The antibody Fv described here covered a largely helical surface of a DUF3240 domain-containing protein from Bacteroidia. A glutamate-rich helix formed one side of the site, and the end of another helix, with the loop following it, formed the other. All structures and outcomes given here were computed, and none came from an experiment.

Target sequence (possibly one domain of the protein): MKLIYCTCNVSMLETLVEIIEEEKISEYQIVEQVLAKSRRSEPRLNTAVWPGYNSAVFMQVNDEEKVINFVNRIKEVNGSIFNPAELITVCVWKLDDYIFE

Starting Fv: VH: QVQLVQSGGEVKKPGASVKVSCKASGYTFTNHLISWVRQAPGQGLEWMGWINPYNGVPNYEQKFQGRVTMTTDTSTGTAYMELRSLTSDDTAVYYCARLDRVYRNNGYRYVMGVWGQGTTVTVSS VL: DIQLTQSPDSLAVSLGERATINCKSSQSLVSSITGNNHLAWYQQKPGQPPKLLIYWASTRDSGVPDRFSGSGSGTDFTLTISSLQAEDVAVYYCQQLRSRSKTFGGGTKVDIK

Backbone model:
Amino acid sequence: MKLIYCTCNVSMLETLVEIIEEEKISEYQIVEQVLAKSRRSEPRLNTAVWPGYNSAVFMQVNDEEKVINFVNRIKEVNGSIFNPAELITVCVWKLDDYIFE
Amino acid sequence: QVQLVQSGGEVKKPGASVKVSCKASGYTFTNHLISWVRQAPGQGLEWMGWINPYNGVPNYEQKFQGRVTMTTDTSTGTAYMELRSLTSDDTAVYYCARLDRVYRNNGYRYVMGVWGQGTTVTVSS
Amino acid sequence: DIQLTQSPDSLAVSLGERATINCKSSQSLVSSITGNNHLAWYQQKPGQPPKLLIYWASTRDSGVPDRFSGSGSGTDFTLTISSLQAEDVAVYYCQQLRSRSKTFGGGTKVDIK
Repeated sequence: MKLIYCTCNVSMLETLVEIIEEEKISEYQIVEQVLAKSRRSEPRLNTAVWPGYNSAVFMQVNDEEKVINFVNRIKEVNGSIFNPAELITVCVWKLDDYIFE
Repeated sequence: QVQLVQSGGEVKKPGASVKVSCKASGYTFTNHLISWVRQAPGQGLEWMGWINPYNGVPNYEQKFQGRVTMTTDTSTGTAYMELRSLTSDDTAVYYCARLDRVYRNNGYRYVMGVWGQGTTVTVSS
Repeated sequence: DIQLTQSPDSLAVSLGERATINCKSSQSLVSSITGNNHLAWYQQKPGQPPKLLIYWASTRDSGVPDRFSGSGSGTDFTLTISSLQAEDVAVYYCQQLRSRSKTFGGGTKVDIK
């Protein structure tokens, strides 16, 4: 079982969710607004000095092929992006326990 | 004025390769994806893939994966599409198109806003 | 994969009359996140490359005459030419922009009766 965590500018949330659904990932939770700073772009802190915000999506995936395919789809989308602020960040963790019925 | 001008028509034998060029002008070449679309005689439009001229990264439609190579030369503002191992089924007009970003409701998509004139490739014995 | 079915395959319409072209998608093209419909329409006149007419199902591209309008949502979409002109003789294609594959409909040929 893997946890996939993605963050992106709000303009990319639609694309991210469409990829999740195309890859048949059935469990995900959306956090519509997250405050973020990255090393190579301006902070997104939703303030007058640092305007804007990101969104985040958590996914619980038991199928390793789906995890690989999803990550490859994100890499592909990132290859088509011109603005570094629109790059989608992907983190993948192994879960020790997962309990949902 | 934004313009895409393609190389001239070609006649090829089965098994050969073809490389079509697409010269862009009137805009910053590295700011837009270039898409390739083909149209067999009397048929509809078939998307082949696109390339990001900023980073050189292509994205191919699965049917063409392994037979197509898309490249760019940023010094001349030119995109290229090479199709290998040609058969008569590859006889078509090949178009390049510049992708434009269209925004709505905090989302965007790419649309093919500017097209080249097309390049006729005929594959015959 | 998403399939687009256009109907009719061809139609003939008198000058000044209404032409109606349908596009049906095998899957919904409306986004649950934005509410946007990920459909575009293109016009291809004889001997010419395609030209973008409409995106977001109903938004006309710059310079497209008001007689062209798009409507519909989800799986059913319509392109309407309210008063057909001689220069509107063309094949019209819908395109879905939701999935990775950039699928086109099969085209609808519009002629003058």

The prefixes H: and L: mark heavy- and light-chain residues, numbered sequentially along each chain, and unprefixed residues belong to the target. Each mutant was compared with the parent sequence, the best design at that point.

In the starting model, CDR-H1 and CDR-H2 lay against Gly79, Ser80 and Phe82. CDR-H3 reached Met12, Glu14, Glu18 and Glu86, CDR-L1 surrounded Glu14, and arginines of CDR-L3 paired with Glu21 and Glu76.

## Mutant 1: L:I33L

Predicted binding was essentially unchanged by L:I33L. In CDR-L1, L:Ile33 had rested against Leu13, Glu14 and Val17, and leucine kept all but the Val17 contact. Elsewhere, L:Ser32 gained a hydrogen bond to Glu21, while H:Arg109 lost its salt bridge to Glu14. Either aliphatic isomer appeared to suit this partly nonpolar patch, and the parent sequence was kept.

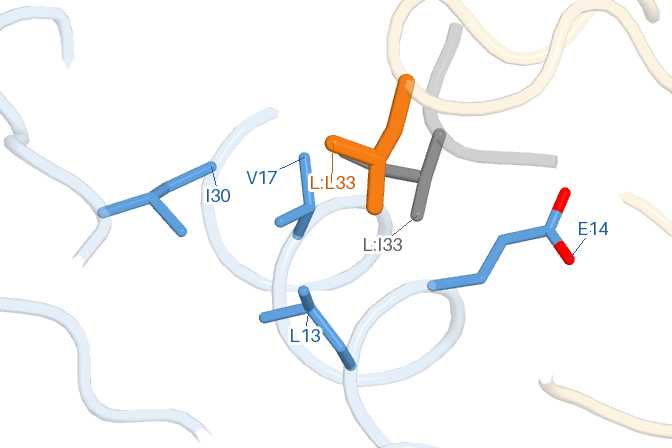
L:I33L is shown beside Leu13, Glu14, Val17 and Ile30, with the old side chain in gray, the new one in orange and target residues in blue. The close-ups each come from a single predicted structure, whose polar contacts are dashed; the description keeps to bonds found in a majority of the models.

## Mutant 2: H:N55H, H:N106T, H:R109D

The combination of H:N55H, H:N106T and H:R109D was strongly disfavored by the calculation. H:Asn55 had hydrogen-bonded to the Gly79 backbone, and H:Asn106 had only grazed Val10 and Ser11. H:Arg109 had formed salt bridges with Glu14 and Glu18 and a hydrogen bond with Thr15. The mutant could not be placed reliably on the target, so its contacts were unknown. An aspartate facing glutamates plausibly turned attraction into repulsion, although the mutations were not tested separately.

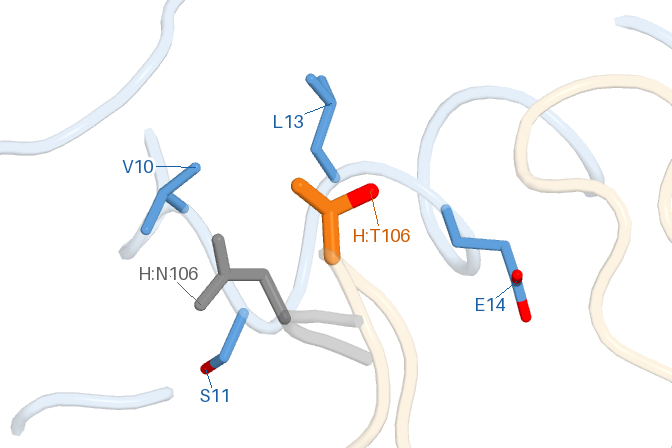
The site of H:N106T is shown with Val10, Ser11, Leu13 and Glu14.

## Mutant 3: L:S31L

On its own, L:S31L sharply reduced predicted binding. L:Ser31 of CDR-L1 had sat against Glu14 and hydrogen-bonded to it, and no dependable binding mode was found with leucine. Leucine is larger and has no hydroxyl, so it may have crowded the glutamate and the surrounding loop.

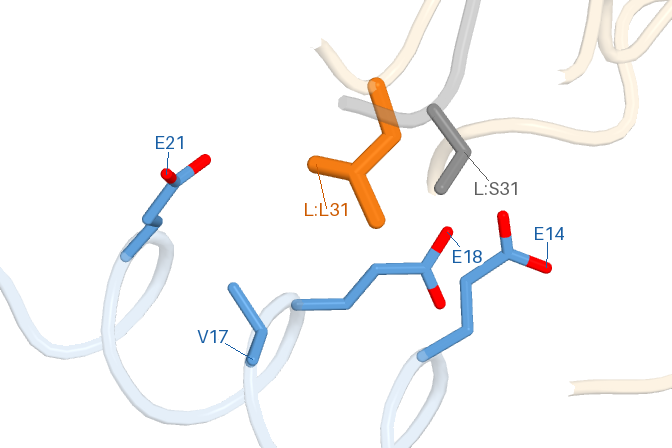
L:S31L is shown near Glu14, Val17, Glu18 and Glu21.

## Mutant 4: H:Y54N

H:Y54N improved predicted binding. The tyrosine in CDR-H2 had leaned on Phe82, and the smaller, polar asparagine did the same. An aromatic partner for Phe82 was thus unnecessary here, but the contacts did not account for the gain. This mutant became the parent sequence.

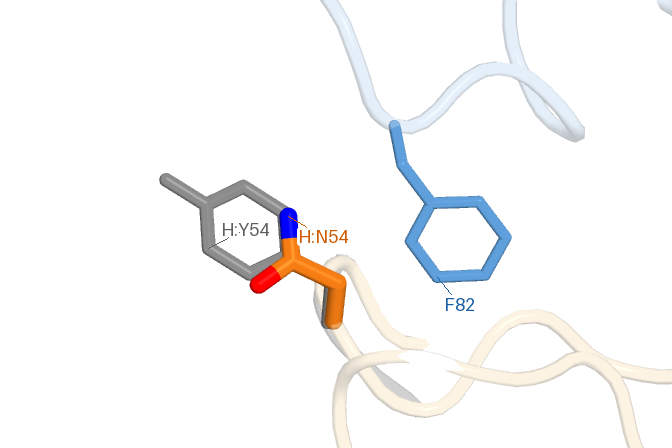
H:Y54N is shown next to Phe82.

## Mutant 5: H:L33I, L:S31K, L:S99T

Predicted binding was greatly reduced when H:L33I, L:S31K and L:S99T were combined. H:Leu33 of CDR-H1 had lain against Ser80 and Phe82, L:Ser31 had bonded to Glu14, and L:Ser99 had only brushed Glu22. The mutant's position on the target was uncertain. Although lysine complements glutamate in charge, it may, like leucine, have been too large for L:31. The β-branched residues at the other sites could also have contributed.

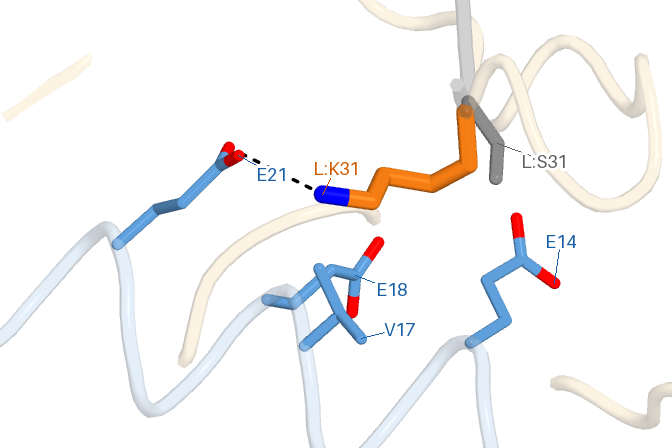
L:S31K is shown with Glu14, Val17, Glu18 and Glu21.

## Mutant 6: L:S99A

The calculation was largely indifferent to L:S99A. Serine and alanine at this CDR-L3 position both made only glancing contact with Glu22, which suggested that the hydroxyl contributed little. The mutation was not carried forward.

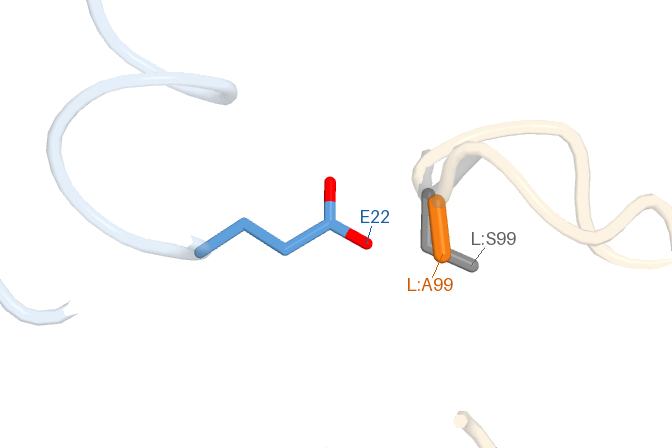
L:S99A is shown beside Glu22.

## Mutant 7: H:N59W, H:R101L, H:N106R

Together, H:N59W, H:R101L and H:N106R were heavily disfavored. H:Arg101 of CDR-H3 had formed a salt bridge with Glu86, while H:Asn59 lay at the margin of Glu76 and H:Asn106 at that of Val10 and Ser11. No trustworthy model of the complex resulted. Leucine could not have kept the charge pair, and tryptophan and arginine added considerable bulk, but these effects could not be separated.

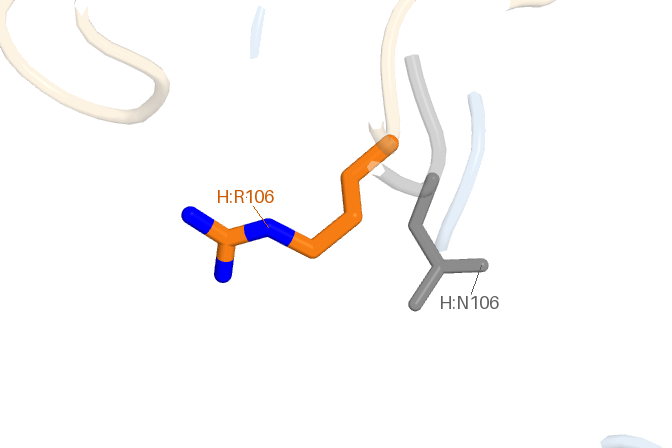
H:N106R is shown with no target residue near enough to be drawn.

## Mutant 8: H:V57L, H:R101L, L:S32Y

A large reduction in predicted binding followed H:V57L, H:R101L and L:S32Y. In the parent sequence, H:Val57 rested on Gly79, H:Arg101 paired with Glu86 and L:Ser32 skimmed Glu21. The mutant had no well-defined placement. The recurrence of H:R101L cast suspicion on the loss of that arginine, although the enlarged side chains at H:57 and L:32 were also possible causes.

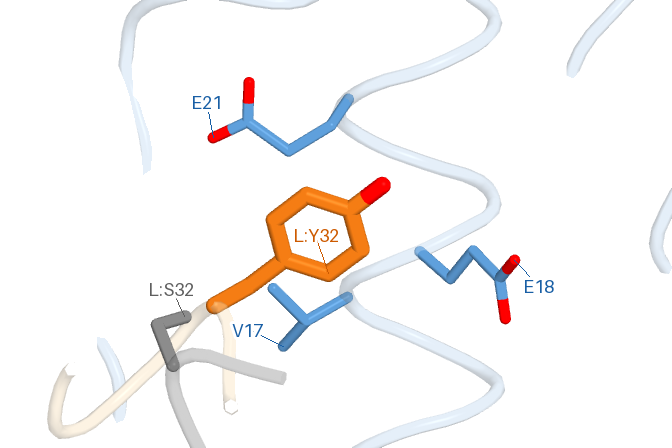
L:S32Y is shown near Val17, Glu18 and Glu21.

## Mutant 9: H:P58A, H:Y108F, H:R109K

The calculation favored the combination of H:P58A, H:Y108F and H:R109K. Neither proline nor alanine at H:58 touched the target consistently, but the adjacent H:Asn59 gained a hydrogen bond to Ser80, perhaps because CDR-H2 adjusted once the proline was gone. In CDR-H3, H:Phe108 stayed against Met12 and gave up the tyrosine's packing and hydrogen bond with Glu86. H:Lys109 kept the salt bridge to Glu18 but not the arginine's links to Glu14 and Thr15.

These conservative CDR-H3 mutations preserved a ring beside the methionine and a positive charge beside the acidic helix. The source of the gain was not established, and all three mutations entered the parent sequence.

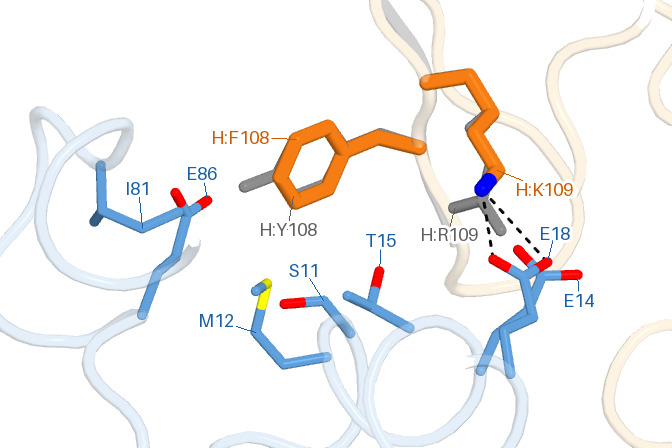
H:Y108F and H:R109K are shown among Ser11, Met12, Glu14, Thr15, Glu18, Ile81 and Glu86.

## Mutant 10: H:T30V, H:N52Q, L:T34S

With H:T30V, H:N52Q and L:T34S, predicted binding was much reduced. H:Thr30 had been peripheral to Phe82, whereas H:Asn52 had lain against that ring and hydrogen-bonded to the Gly79 backbone. L:Thr34 had both touched and bonded to Glu14. The new contacts could not be read because the mutant's orientation was unreliable. Glutamine's extra methylene may have displaced the amide from Gly79, though neither other mutation could be excluded.

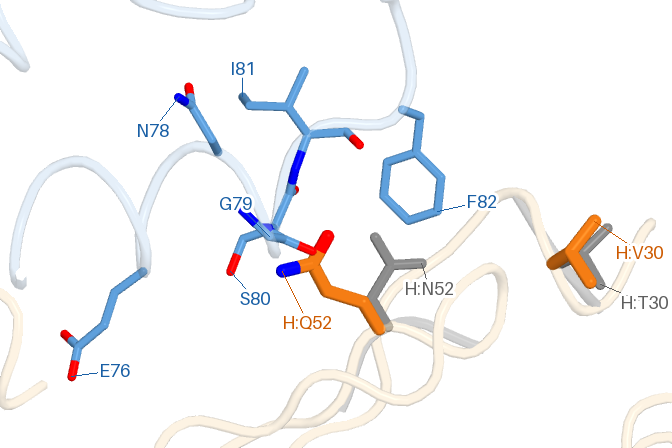
H:N52Q and H:T30V are shown with Glu76, Asn78, Gly79, Ser80, Ile81 and Phe82, with the mutant superposed on the pose of the parent sequence.

## Mutant 11: L:R98H

L:R98H left predicted binding about the same. The CDR-L3 arginine had lain along Glu18 and formed a salt bridge with Glu21, whereas the shorter, mostly neutral histidine scarcely reached Glu18. A new hydrogen bond from L:Ser32 to Glu21 may have offset the loss. The parent sequence retained arginine.

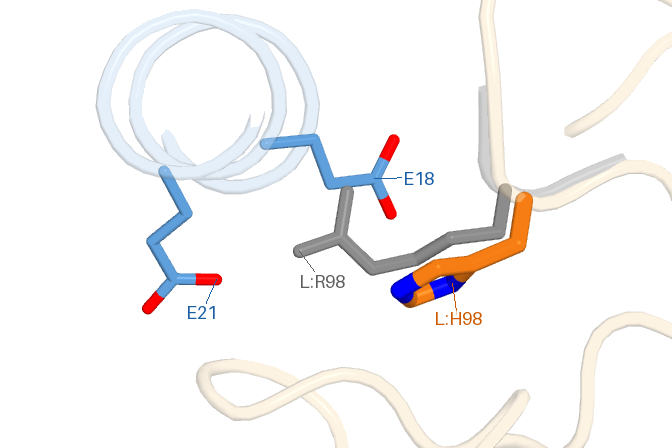
L:R98H is shown with Glu18 and Glu21.

## Mutant 12: H:N31T, H:W50F, L:S31G

Predicted binding was effectively unchanged by H:N31T, H:W50F and L:S31G together. H:31 remained at the fringe of Phe82. H:Phe50 rested against Ser80 in place of the tryptophan's hydrogen bond, and the bonds from H:Asn59 and H:Tyr110 to Ser80 also disappeared.

L:Gly31 lost the serine's hydrogen bond and most of its contact with Glu14. However, the backbones of L:Ser32 and L:Ile33 now bonded to that glutamate, and L:Ser32 also bonded to Glu21. Set beside the leucine and lysine mutants, this suggested that small size mattered more at L:31 than the hydroxyl did. None of the mutations was adopted.

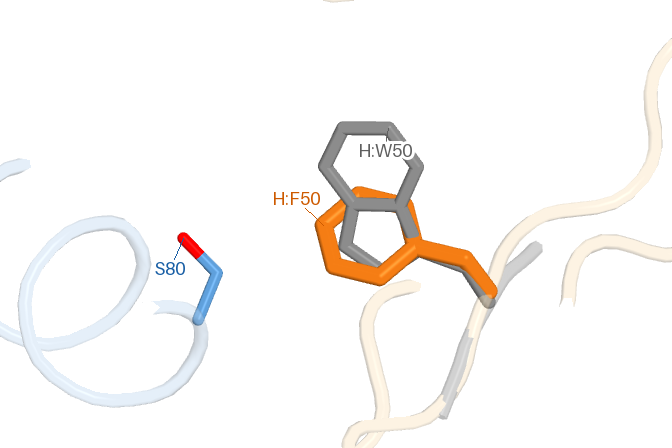
H:W50F is shown next to Ser80.

## Mutant 13: L:R100L

L:R100L was disfavored by the calculation. L:Arg100 of CDR-L3 had formed a salt bridge with Glu76 and a backbone hydrogen bond with Glu22, and had lain against Arg73 despite their like charges. Leucine made no persistent contact. The heavy chain's contacts also shifted: H:Trp50 and H:Asn59 lost their hydrogen bonds to Ser80, H:Trp50 instead leaned on Gly79 and Ser80, and H:Asn52 gained a bond to the Ile81 backbone. The arginine's reach and charge probably helped to anchor this edge of the interface, and it was kept.

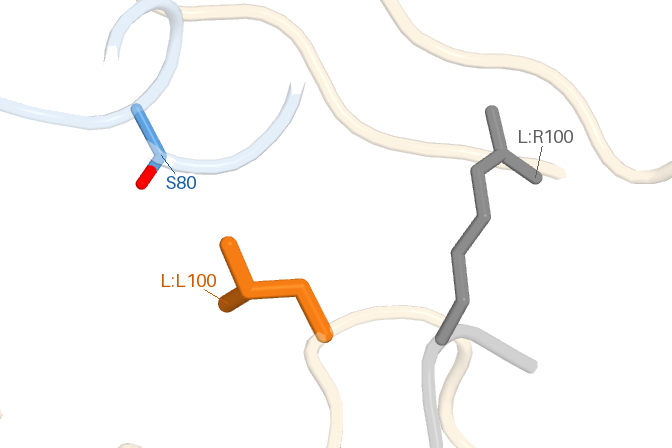
L:R100L is shown with Ser80, with the parent sequence superposed on the pose of the mutant.

## Mutant 14: H:N52G

Predicted binding was reduced by H:N52G. Glycine reproduced neither the asparagine's hydrogen bond to the Gly79 backbone nor its contact with Phe82. H:Pro53 now met Phe82, but H:Leu33, H:Trp50 and H:Tyr110 lost their interactions with Ser80. The asparagine therefore seemed to hold neighboring residues in register with the target, and it stayed in the parent sequence.

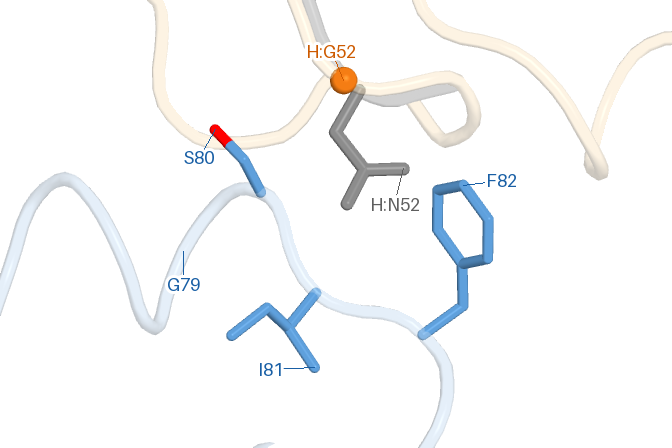
H:N52G is shown beside Gly79, Ser80, Ile81 and Phe82.

## Mutant 15: H:F108Y

The reversion H:F108Y had no clear effect on predicted binding. Tyrosine kept the Met12 contact and regained packing and a hydrogen bond with Glu86, so that bond appeared to add little, possibly because water could satisfy the same groups. The gain in mutant 9 thus more likely came from H:P58A, H:R109K or both. Phenylalanine was retained.

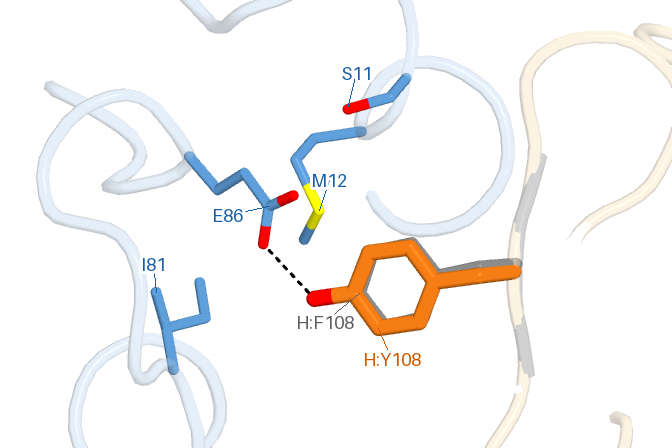
H:F108Y is shown with Ser11, Met12, Ile81 and Glu86.

## Final design

Mutant 9 was the best design overall, carrying H:Y54N, H:P58A, H:Y108F and H:R109K with an unaltered light chain. Its predicted binding was greatly improved over the starting Fv, although the interface was modelled with only moderate confidence.

Final Fv: VH: QVQLVQSGGEVKKPGASVKVSCKASGYTFTNHLISWVRQAPGQGLEWMGWINPNNGVANYEQKFQGRVTMTTDTSTGTAYMELRSLTSDDTAVYYCARLDRVYRNNGFKYVMGVWGQGTTVTVSS VL: DIQLTQSPDSLAVSLGERATINCKSSQSLVSSITGNNHLAWYQQKPGQPPKLLIYWASTRDSGVPDRFSGSGSGTDFTLTISSLQAEDVAVYYCQQLRSRSKTFGGGTKVDIK

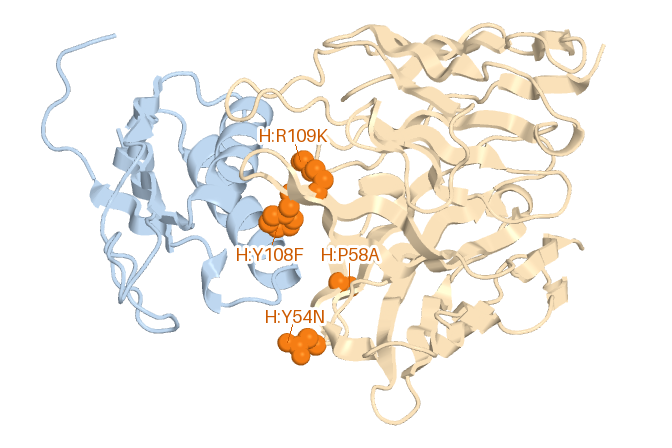
The final complex is shown with the target in pale blue, the Fv in pale orange and the side chains that differ from the start as orange spheres.

## Preferences of the target surface

Around Gly79, Ser80 and Phe82, the predictions favored asparagine at H:52, supported by contacts from H:Leu33, H:Trp50, H:Asn55, H:Val57, H:Asn59 and H:Tyr110. They preferred asparagine to tyrosine at H:54 and accepted either phenylalanine or tyrosine at H:108 against Met12.

On the acidic side, they favored a small residue at L:31, where CDR-L1 held Glu14 with help from L:Thr34 and L:His38, and accepted isoleucine or leucine at L:33. The favored designs had a positive charge at H:109 for Glu18 and arginine at L:100 for Glu76, whereas the salt bridge from L:98 to Glu21 was dispensable.

The calculation argued most directly against leucine at L:31 or L:100 and glycine at H:52. Lysine at L:31, glutamine at H:52, leucine at H:101 and aspartate at H:109 also merited caution, although they appeared only in disfavored combinations.